# Side-chain substitutions in a minibinder against Csm2

A protein surface that mixes charged and nonpolar groups asks two things of a binder: to cover the nonpolar patches closely, and to leave nearby charges either paired or exposed to water. The helical site considered here, on the CRISPR system Cms protein Csm2 from a Candidatus Aminicenantes bacterium, posed this problem, with leucine, proline, alanine and tyrosine lying among polar and largely basic neighbours.

Target sequence: MNYPKNFSSQSARPTPNNDNKVNEARIKKVLDGDAAEMNKYANELAEYYLPGKENEKLSTSQIRNFLDEIQKMKEFSANKLQLLRPKLAYAAGRHKGRVRDFRDLIEKLIEKTNKDNFDHFKNFVEAIVAYHRFHGGK

Starting minibinder, 68 residues: SKIEEYLKEYLKNGSIDALVDFFRLFLEENAGDSKEELEKKIEKKLKKFTSDPKKIAELKKIFKSIIQ

In silico complex, binder last:
């Protein structure tokens, strides 16, 4: 009787199952209006979102459609902002890879966005889109 | 089920969080369905829990904008 050996019970280092580059401390700085952190973090995220096969990377059209929805919001609207979350879930269900990580980032941002910091949220998303285009997104 | 509990919660008290979770979980359960299939399924689900045609039309419009 040939059974494979038991699964290795290796003491795995915690594999970051959701190492999606969502950093709450950096998000707080960005939403508090730290422009230097906004640019630095947005650039790092944009580089992270680019690599992969077509169905694994965050495409320019996906991220631009999201930015367009945000730009249409002339004023902060909690309800309109919340309704972007299922739109991202729909996109994440159709694509593998980085769109899910982008969803996780936006979920955390939306959670912390209010009337007072909404412009910082918009500026951050705009920066991600700009750096994504700069690094070779289309 | 959990998806239906969120819809009931929204219909009872207007909780946007419940509506968001309902749409998210519905879309996850039906990943891969065409837009046409999703629209048929969401209408059937909504009619199970409300007969108000204004509410059904409003929620279908929101859902359609989500999956456009």

All structures and changes in binding described here were predicted by computation, and none was measured. Each mutant was made from the best design so far, called the reference, and compared with it.

In the starting model, binder helix 2 laid Ile16, Val20, Phe23, Arg24 and Leu27 along the target from Asn79 to Tyr90. Binder helix 4 placed Ile62, Ile66 and Ile67 against target Leu83, Pro86, Lys87 and Tyr90, and the backbone of binder loop residue Asp33 formed a hydrogen bond with target Arg94.

## The helices facing target Leu83, Pro86 and Tyr90

The first mutant combined Leu19 to Ile with Leu38 to Asp and was predicted to bind more weakly. In the reference, Leu19 of helix 2 had only grazed target Leu83, as Leu38 of helix 3 had grazed target Tyr90. The mutant could not be placed reliably on the target. A β-branched residue within a helix and a carboxylate in place of a hydrocarbon could each have been costly, but their effects were not separable.

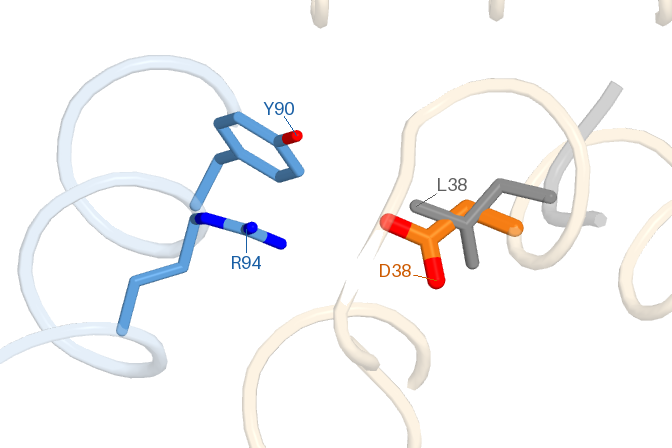
Binder Leu38 to Asp near target Tyr90 and Arg94, with the old side chain in gray, the new one in orange and target residues in blue. Dashes in these pictures mark polar contacts in a single prediction; the discussion ignores those that don't recur across predictions.

Ile67 to Phe, in binder helix 4, was predicted to destabilize the complex. The isoleucine had rested against target Tyr90, whereas the mutant had no well-defined binding mode. Although two aromatic rings can pack favorably, they need suitable spacing and orientation, which this position may not have offered.

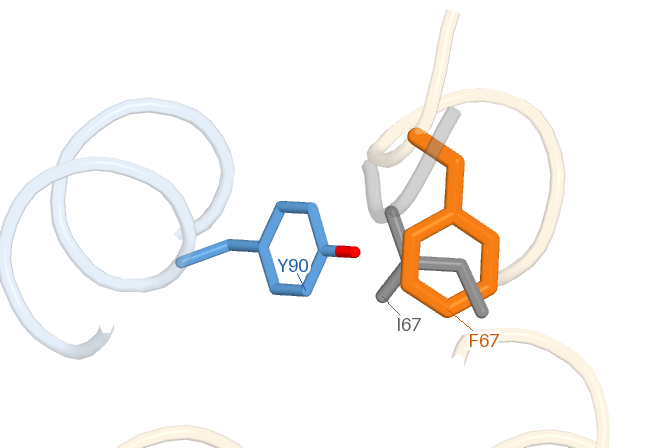
Binder Ile67 to Phe beside target Tyr90.

The mutant carrying Val20 to Glu was predicted to bind much more weakly. From helix 2, the valine had contacted target Gln82, Arg85 and Pro86, and no dependable arrangement emerged with glutamate. The nearby arginine might have seemed a natural partner for an acid, but the cost of stripping water from a longer, charged side chain probably outweighed any attraction. The starting design remained the reference.

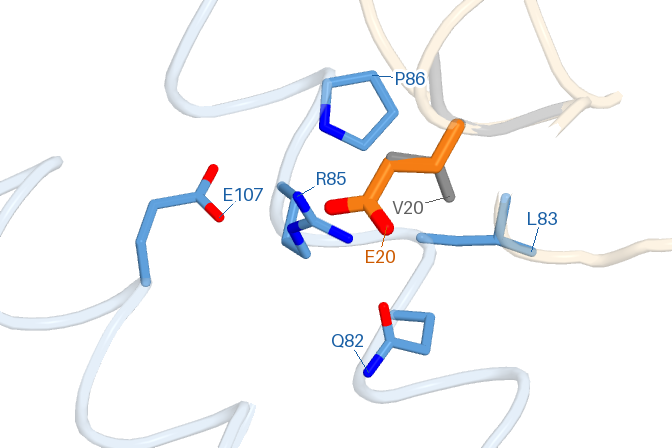
Binder Val20 to Glu, overlaid on the earlier design's pose, with target Gln82, Leu83, Arg85, Pro86 and Glu107.

## The edges of the site, at target Arg94 and Asn79

Gly32 to Tyr, in the binder loop after helix 2, left predicted binding about the same. The glycine had lain just within reach of target Arg94, and the tyrosine found no lasting partner. Backbone hydrogen bonds appeared elsewhere, from binder Ala31 to target Arg94 and from binder Ser65 to target Lys87, but they brought no net advantage and the substitution was not kept.

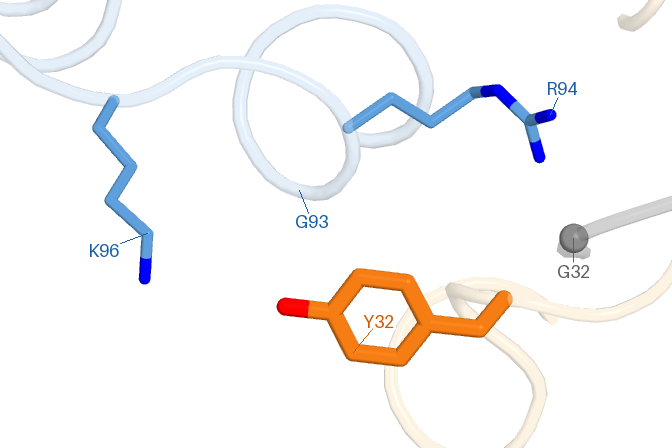
Binder Gly32 to Tyr with target Gly93, Arg94 and Lys96.

Leu38 to Arg was predicted to destabilize the complex. The leucine had made only marginal contact with target Tyr90, yet the position of the mutant on the target was uncertain. So light a contact did not explain the loss. The new charge may have been unwelcome near target Arg94, or the leucine may have helped to hold the binder's own helices together.

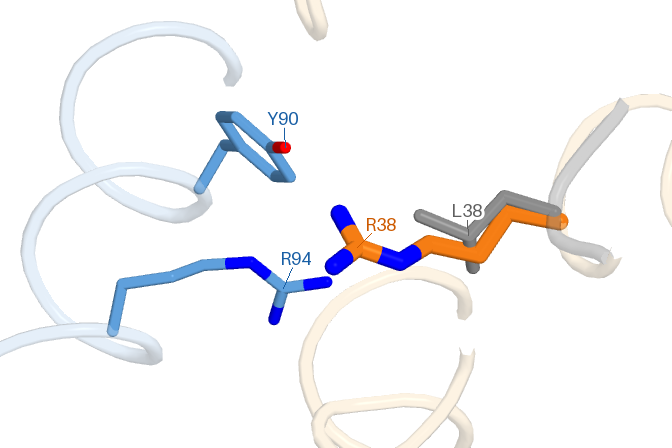
Binder Leu38 to Arg, superimposed on the earlier design's pose, with target Tyr90 and Arg94.

With Ile16 to Ser, in helix 2, the predicted stability of the complex was essentially unchanged. Isoleucine had lain against target Asn79 and Gln82, while serine merely brushed Asn79, and binder Arg24 lost its contact with target Pro86. Packing a hydrocarbon against these two polar amides apparently contributed little. The reference kept Ile16.

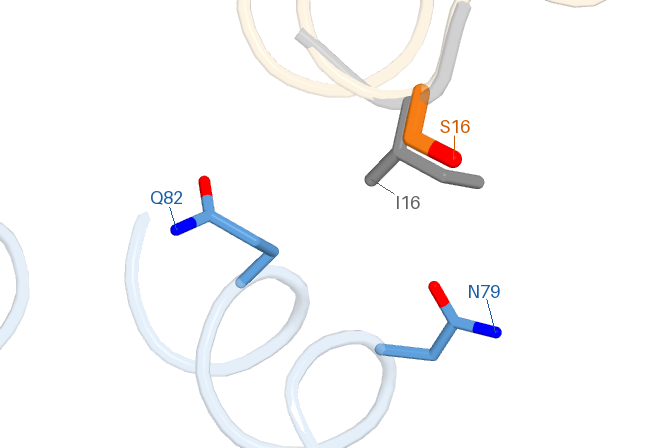
Binder Ile16 to Ser beside target Asn79 and Gln82.

Ala31 to Val together with Lys35 to Glu made no appreciable difference to predicted binding. The loop alanine had lightly touched target Gly93 and Arg94, and the helix 3 lysine had skimmed target Tyr90. Neither replacement held a persistent contact. Binder Ile16 gained packing against target Leu83, while binder Arg24 lost that against target Pro86. Extra negative charge thus showed no evident benefit in this pair, despite the basic site, and neither substitution was retained.

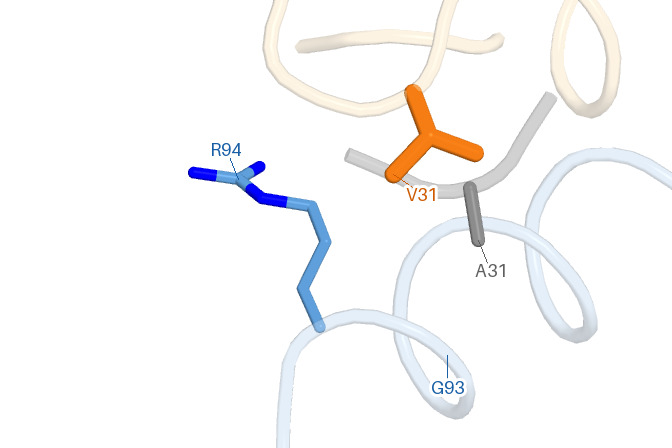
Binder Ala31 to Val near target Gly93 and Arg94.

## Helices 2 and 4 around target Pro86 and Tyr90

Ile66 to Ala, in helix 4, was predicted to stabilize the complex. Isoleucine had contacted both Pro86 and Lys87 of the target, and alanine kept only the proline. In helix 2, binder Val20 gained a contact with target Leu83 and binder Arg24 lost one with target Pro86. Removing bulk may have let the helices settle more comfortably, and alanine's preference for helical structure may also have helped. This mutant became the reference.

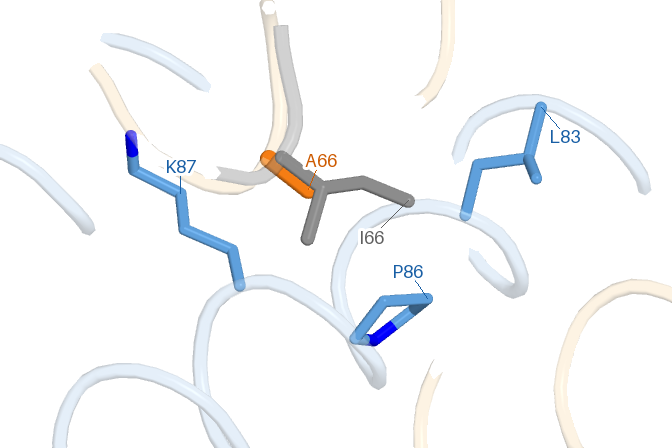
Binder Ile66 to Ala with target Leu83, Pro86 and Lys87.

The double mutant Val20 to Leu and Ile67 to Leu was predicted to bind far more weakly. Val20 had been surrounded by target Gln82, Leu83, Arg85 and Pro86, and Ile67 had leaned on target Tyr90. Both substitutions preserved nonpolar character, yet no credible complex was obtained. Crowding by the longer side chain at position 20 was a plausible cause, although the altered branching at position 67 could not be excluded.

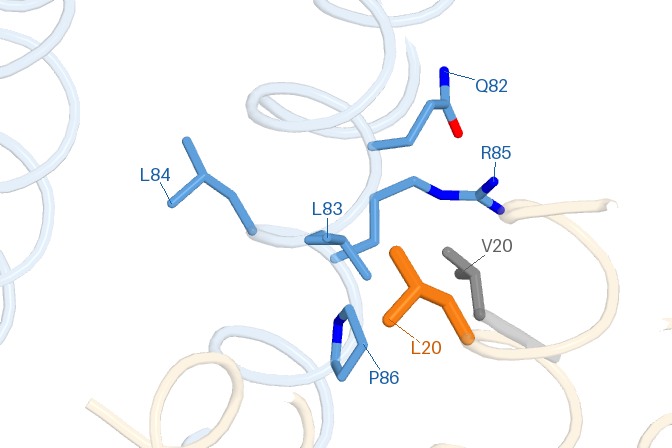
Binder Val20 to Leu, placed on the earlier design's pose, with target Gln82, Leu83, Leu84, Arg85 and Pro86.

Leu27 to Trp combined with Ile67 to Trp was predicted to destabilize the complex. Leu27, in helix 2, had contacted target Pro86 and Tyr90. Its replacement lay against target Tyr90, Gly93 and Arg94 and formed a hydrogen bond to the Tyr90 backbone. Binder residue 67 left Tyr90 for target Gln62, Asn65, Phe66, Leu88 and Ala91, and the binder as a whole sat differently. The two indole rings perhaps could not both fit the original arrangement, and their broader contacts in the new one did not compensate.

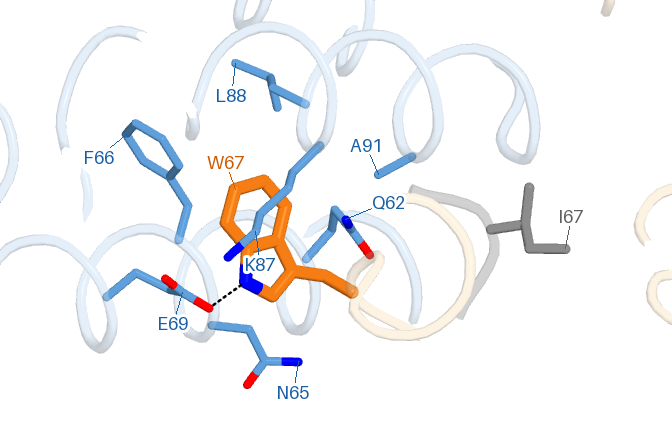
Binder Ile67 to Trp, with the old binder overlaid on the new pose, among target Gln62, Asn65, Phe66, Glu69, Lys87, Leu88 and Ala91.

The Val20 to Ala mutant was predicted to bind much more tightly. Alanine retained the contacts with target Gln82 and Pro86 and gave up those with Leu83 and Arg85. New packing appeared elsewhere, between binder Ile16 and target Leu83, binder Asp17 and target Gln82, and binder Lys35 and target Tyr90. This pattern suggested that valine had propped helix 2 away from the surface, and that a methyl group let its neighbours close in. The mutant, carrying both Ala20 and Ala66, became the reference.

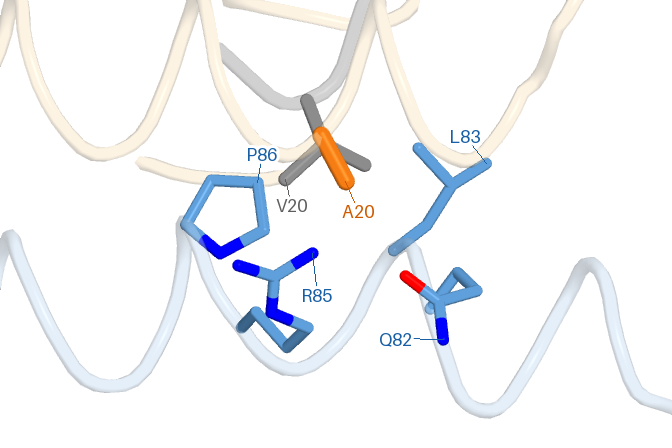
Binder Val20 to Ala with target Gln82, Leu83, Arg85 and Pro86.

## The loop near target Arg94

Ser34 to Asp had little effect on the predicted stability of the complex and was not adopted. Neither residue made sustained contact with the target from this loop position. Target Arg94 was in the vicinity, but a carboxylate left in water without a defined partner would be expected to add little.

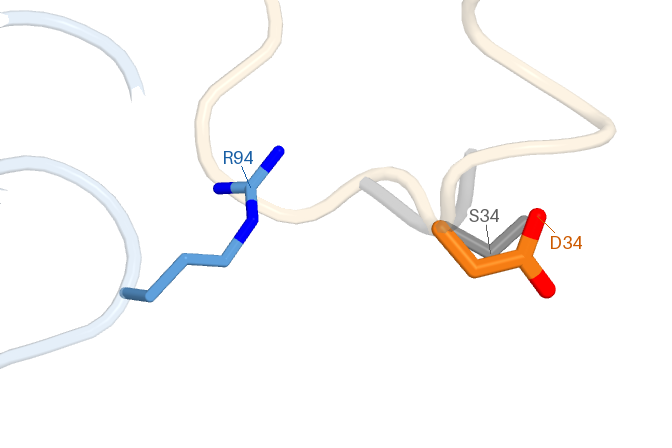
Binder Ser34 to Asp near target Arg94.

## The target helix from Gln82 to Tyr90

The Ala20 to Ser mutant was predicted to bind about as tightly as the reference. Serine stayed against target Gln82 and formed a hydrogen bond to its backbone, but lacked alanine's packing against target Pro86. The new bond may have roughly repaid the lost contact and the cost of desolvating a hydroxyl. A small polar group was therefore tolerated, although Ala20 was retained.

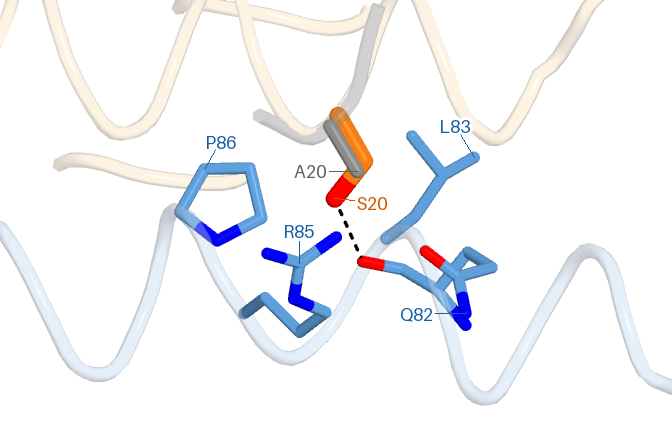
Binder Ala20 to Ser with target Gln82, Leu83, Arg85 and Pro86.

Ala66 to Pro was predicted to destabilize the complex severely. Alanine had sat against target Pro86, and the mutant adopted no trustworthy bound orientation. Proline lacks the amide hydrogen needed for helical hydrogen bonding and constrains the backbone, so it probably distorted the end of helix 4, which also carried Ile67.

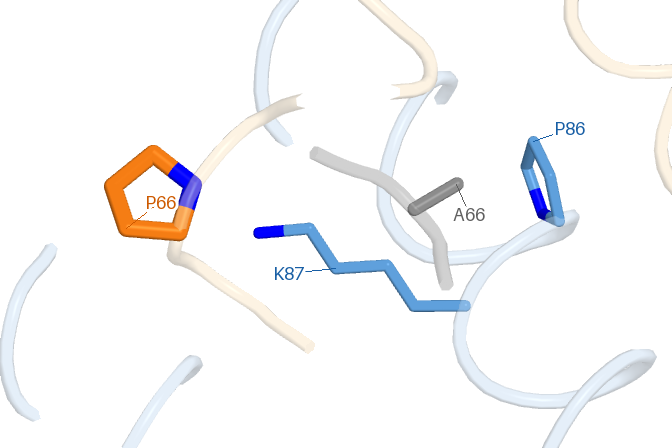
Binder Ala66 to Pro, overlaid on the earlier design's pose, with target Pro86 and Lys87.

A mutant with Asp17 to Lys and Phe23 to Tyr, both in helix 2, was predicted to bind more tightly. Lysine lay against target Gln82, as aspartate had, and tyrosine preserved the ring contact with target Pro86. The contacts did not account for the gain, particularly as Lys17 brought a positive charge close to target Arg85. Neither substitution could be credited alone, and both passed into the new reference.

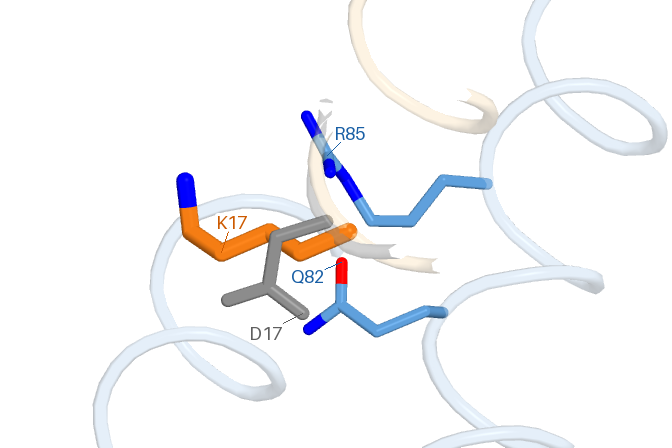
Binder Asp17 to Lys beside target Gln82 and Arg85.

Leu38 to Ile was predicted to be about neutral and was not carried forward. In this reference the helix 3 leucine was packed against target Tyr90, and isoleucine did the same. Set beside the mutants carrying aspartate or arginine here, the result suggested that nonpolar character mattered more than exact branching.

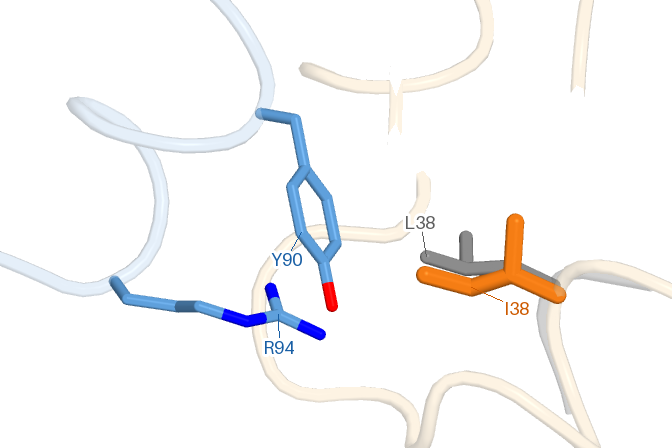
Binder Leu38 to Ile with target Tyr90 and Arg94.

Ala20 to Glu was predicted to destabilize the complex greatly. Alanine had fitted against target Gln82 and Pro86, whereas the mutant could not be assigned a reliable position. Glutamate had now fared poorly in place of both valine and alanine, consistent with a space too confined for a long, charged side chain.

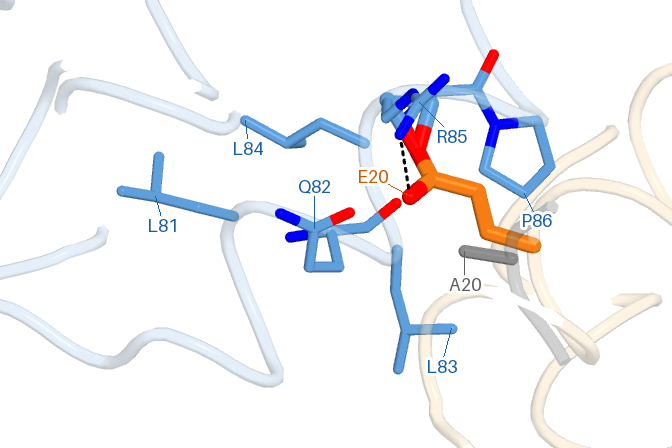
Binder Ala20 to Glu with target Leu81, Gln82, Leu83, Leu84, Arg85 and Pro86.

Arg24 to Val with Ala66 to Val left predicted binding roughly where it was. Arg24 had contacted target Ala89 and formed a salt bridge with target Glu107, while lying near the like charge of target Arg85. Val24 instead packed against target Arg85, Pro86 and Ala89. Val66 kept the contact with target Pro86 and added Lys87, and binder Ala20 lost touch with that proline. New packing and relief of repulsion may have offset the lost salt bridge, but the individual effects were unresolved and the pair was not kept.

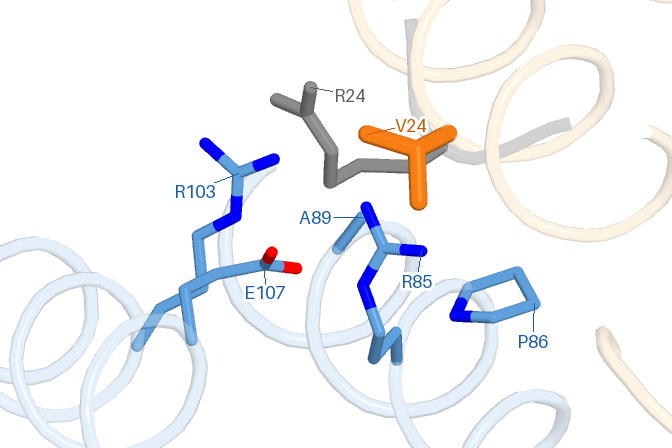
Binder Arg24 to Val with target Arg85, Pro86, Ala89, Arg103 and Glu107.

## The whole interface

The best design carried Asp17 to Lys, Val20 to Ala, Phe23 to Tyr and Ile66 to Ala. It was predicted to bind much more tightly than the starting design, and its interface was modelled with confidence.

Final sequence: SKIEEYLKEYLKNGSIKALADFYRLFLEENAGDSKEELEKKIEKKLKKFTSDPKKIAELKKIFKSAIQ

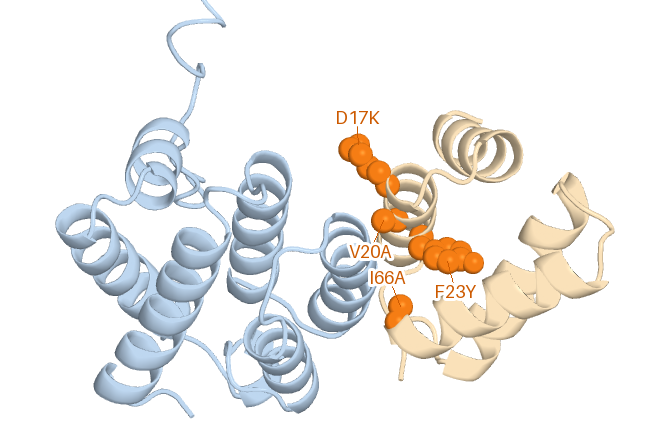
The final complex, with the target in pale blue, the binder in pale orange and the side chains that differ from the start as orange spheres.

Overall, the predictions favored a close fit around target Pro86, with small side chains at binder positions 20 and 66, an aromatic ring at 23 and leucine at 27. Position 20 showed the clearest preference, for alanine or serine over valine. At position 66 alanine was favored over isoleucine, while valine was tolerated in a double mutant. Around target Tyr90, the favored design kept aliphatic residues: Leu27, Ile67 and Leu38, for which isoleucine served about equally well.

Salt bridges bordered this core, joining binder Asp21, Arg24 and Glu28 to target Arg85, Glu107 and Arg103, respectively, although none was tested in isolation. Binder position 16 and loop positions 31, 32 and 34 were largely indifferent to the substitutions tried. The predictions disfavored glutamate and probably other long side chains at binder position 20, proline at 66, aromatic bulk at 67 and charge at 38. They favored making room at the centre of the interface over enlarging side chains to reach more of the target.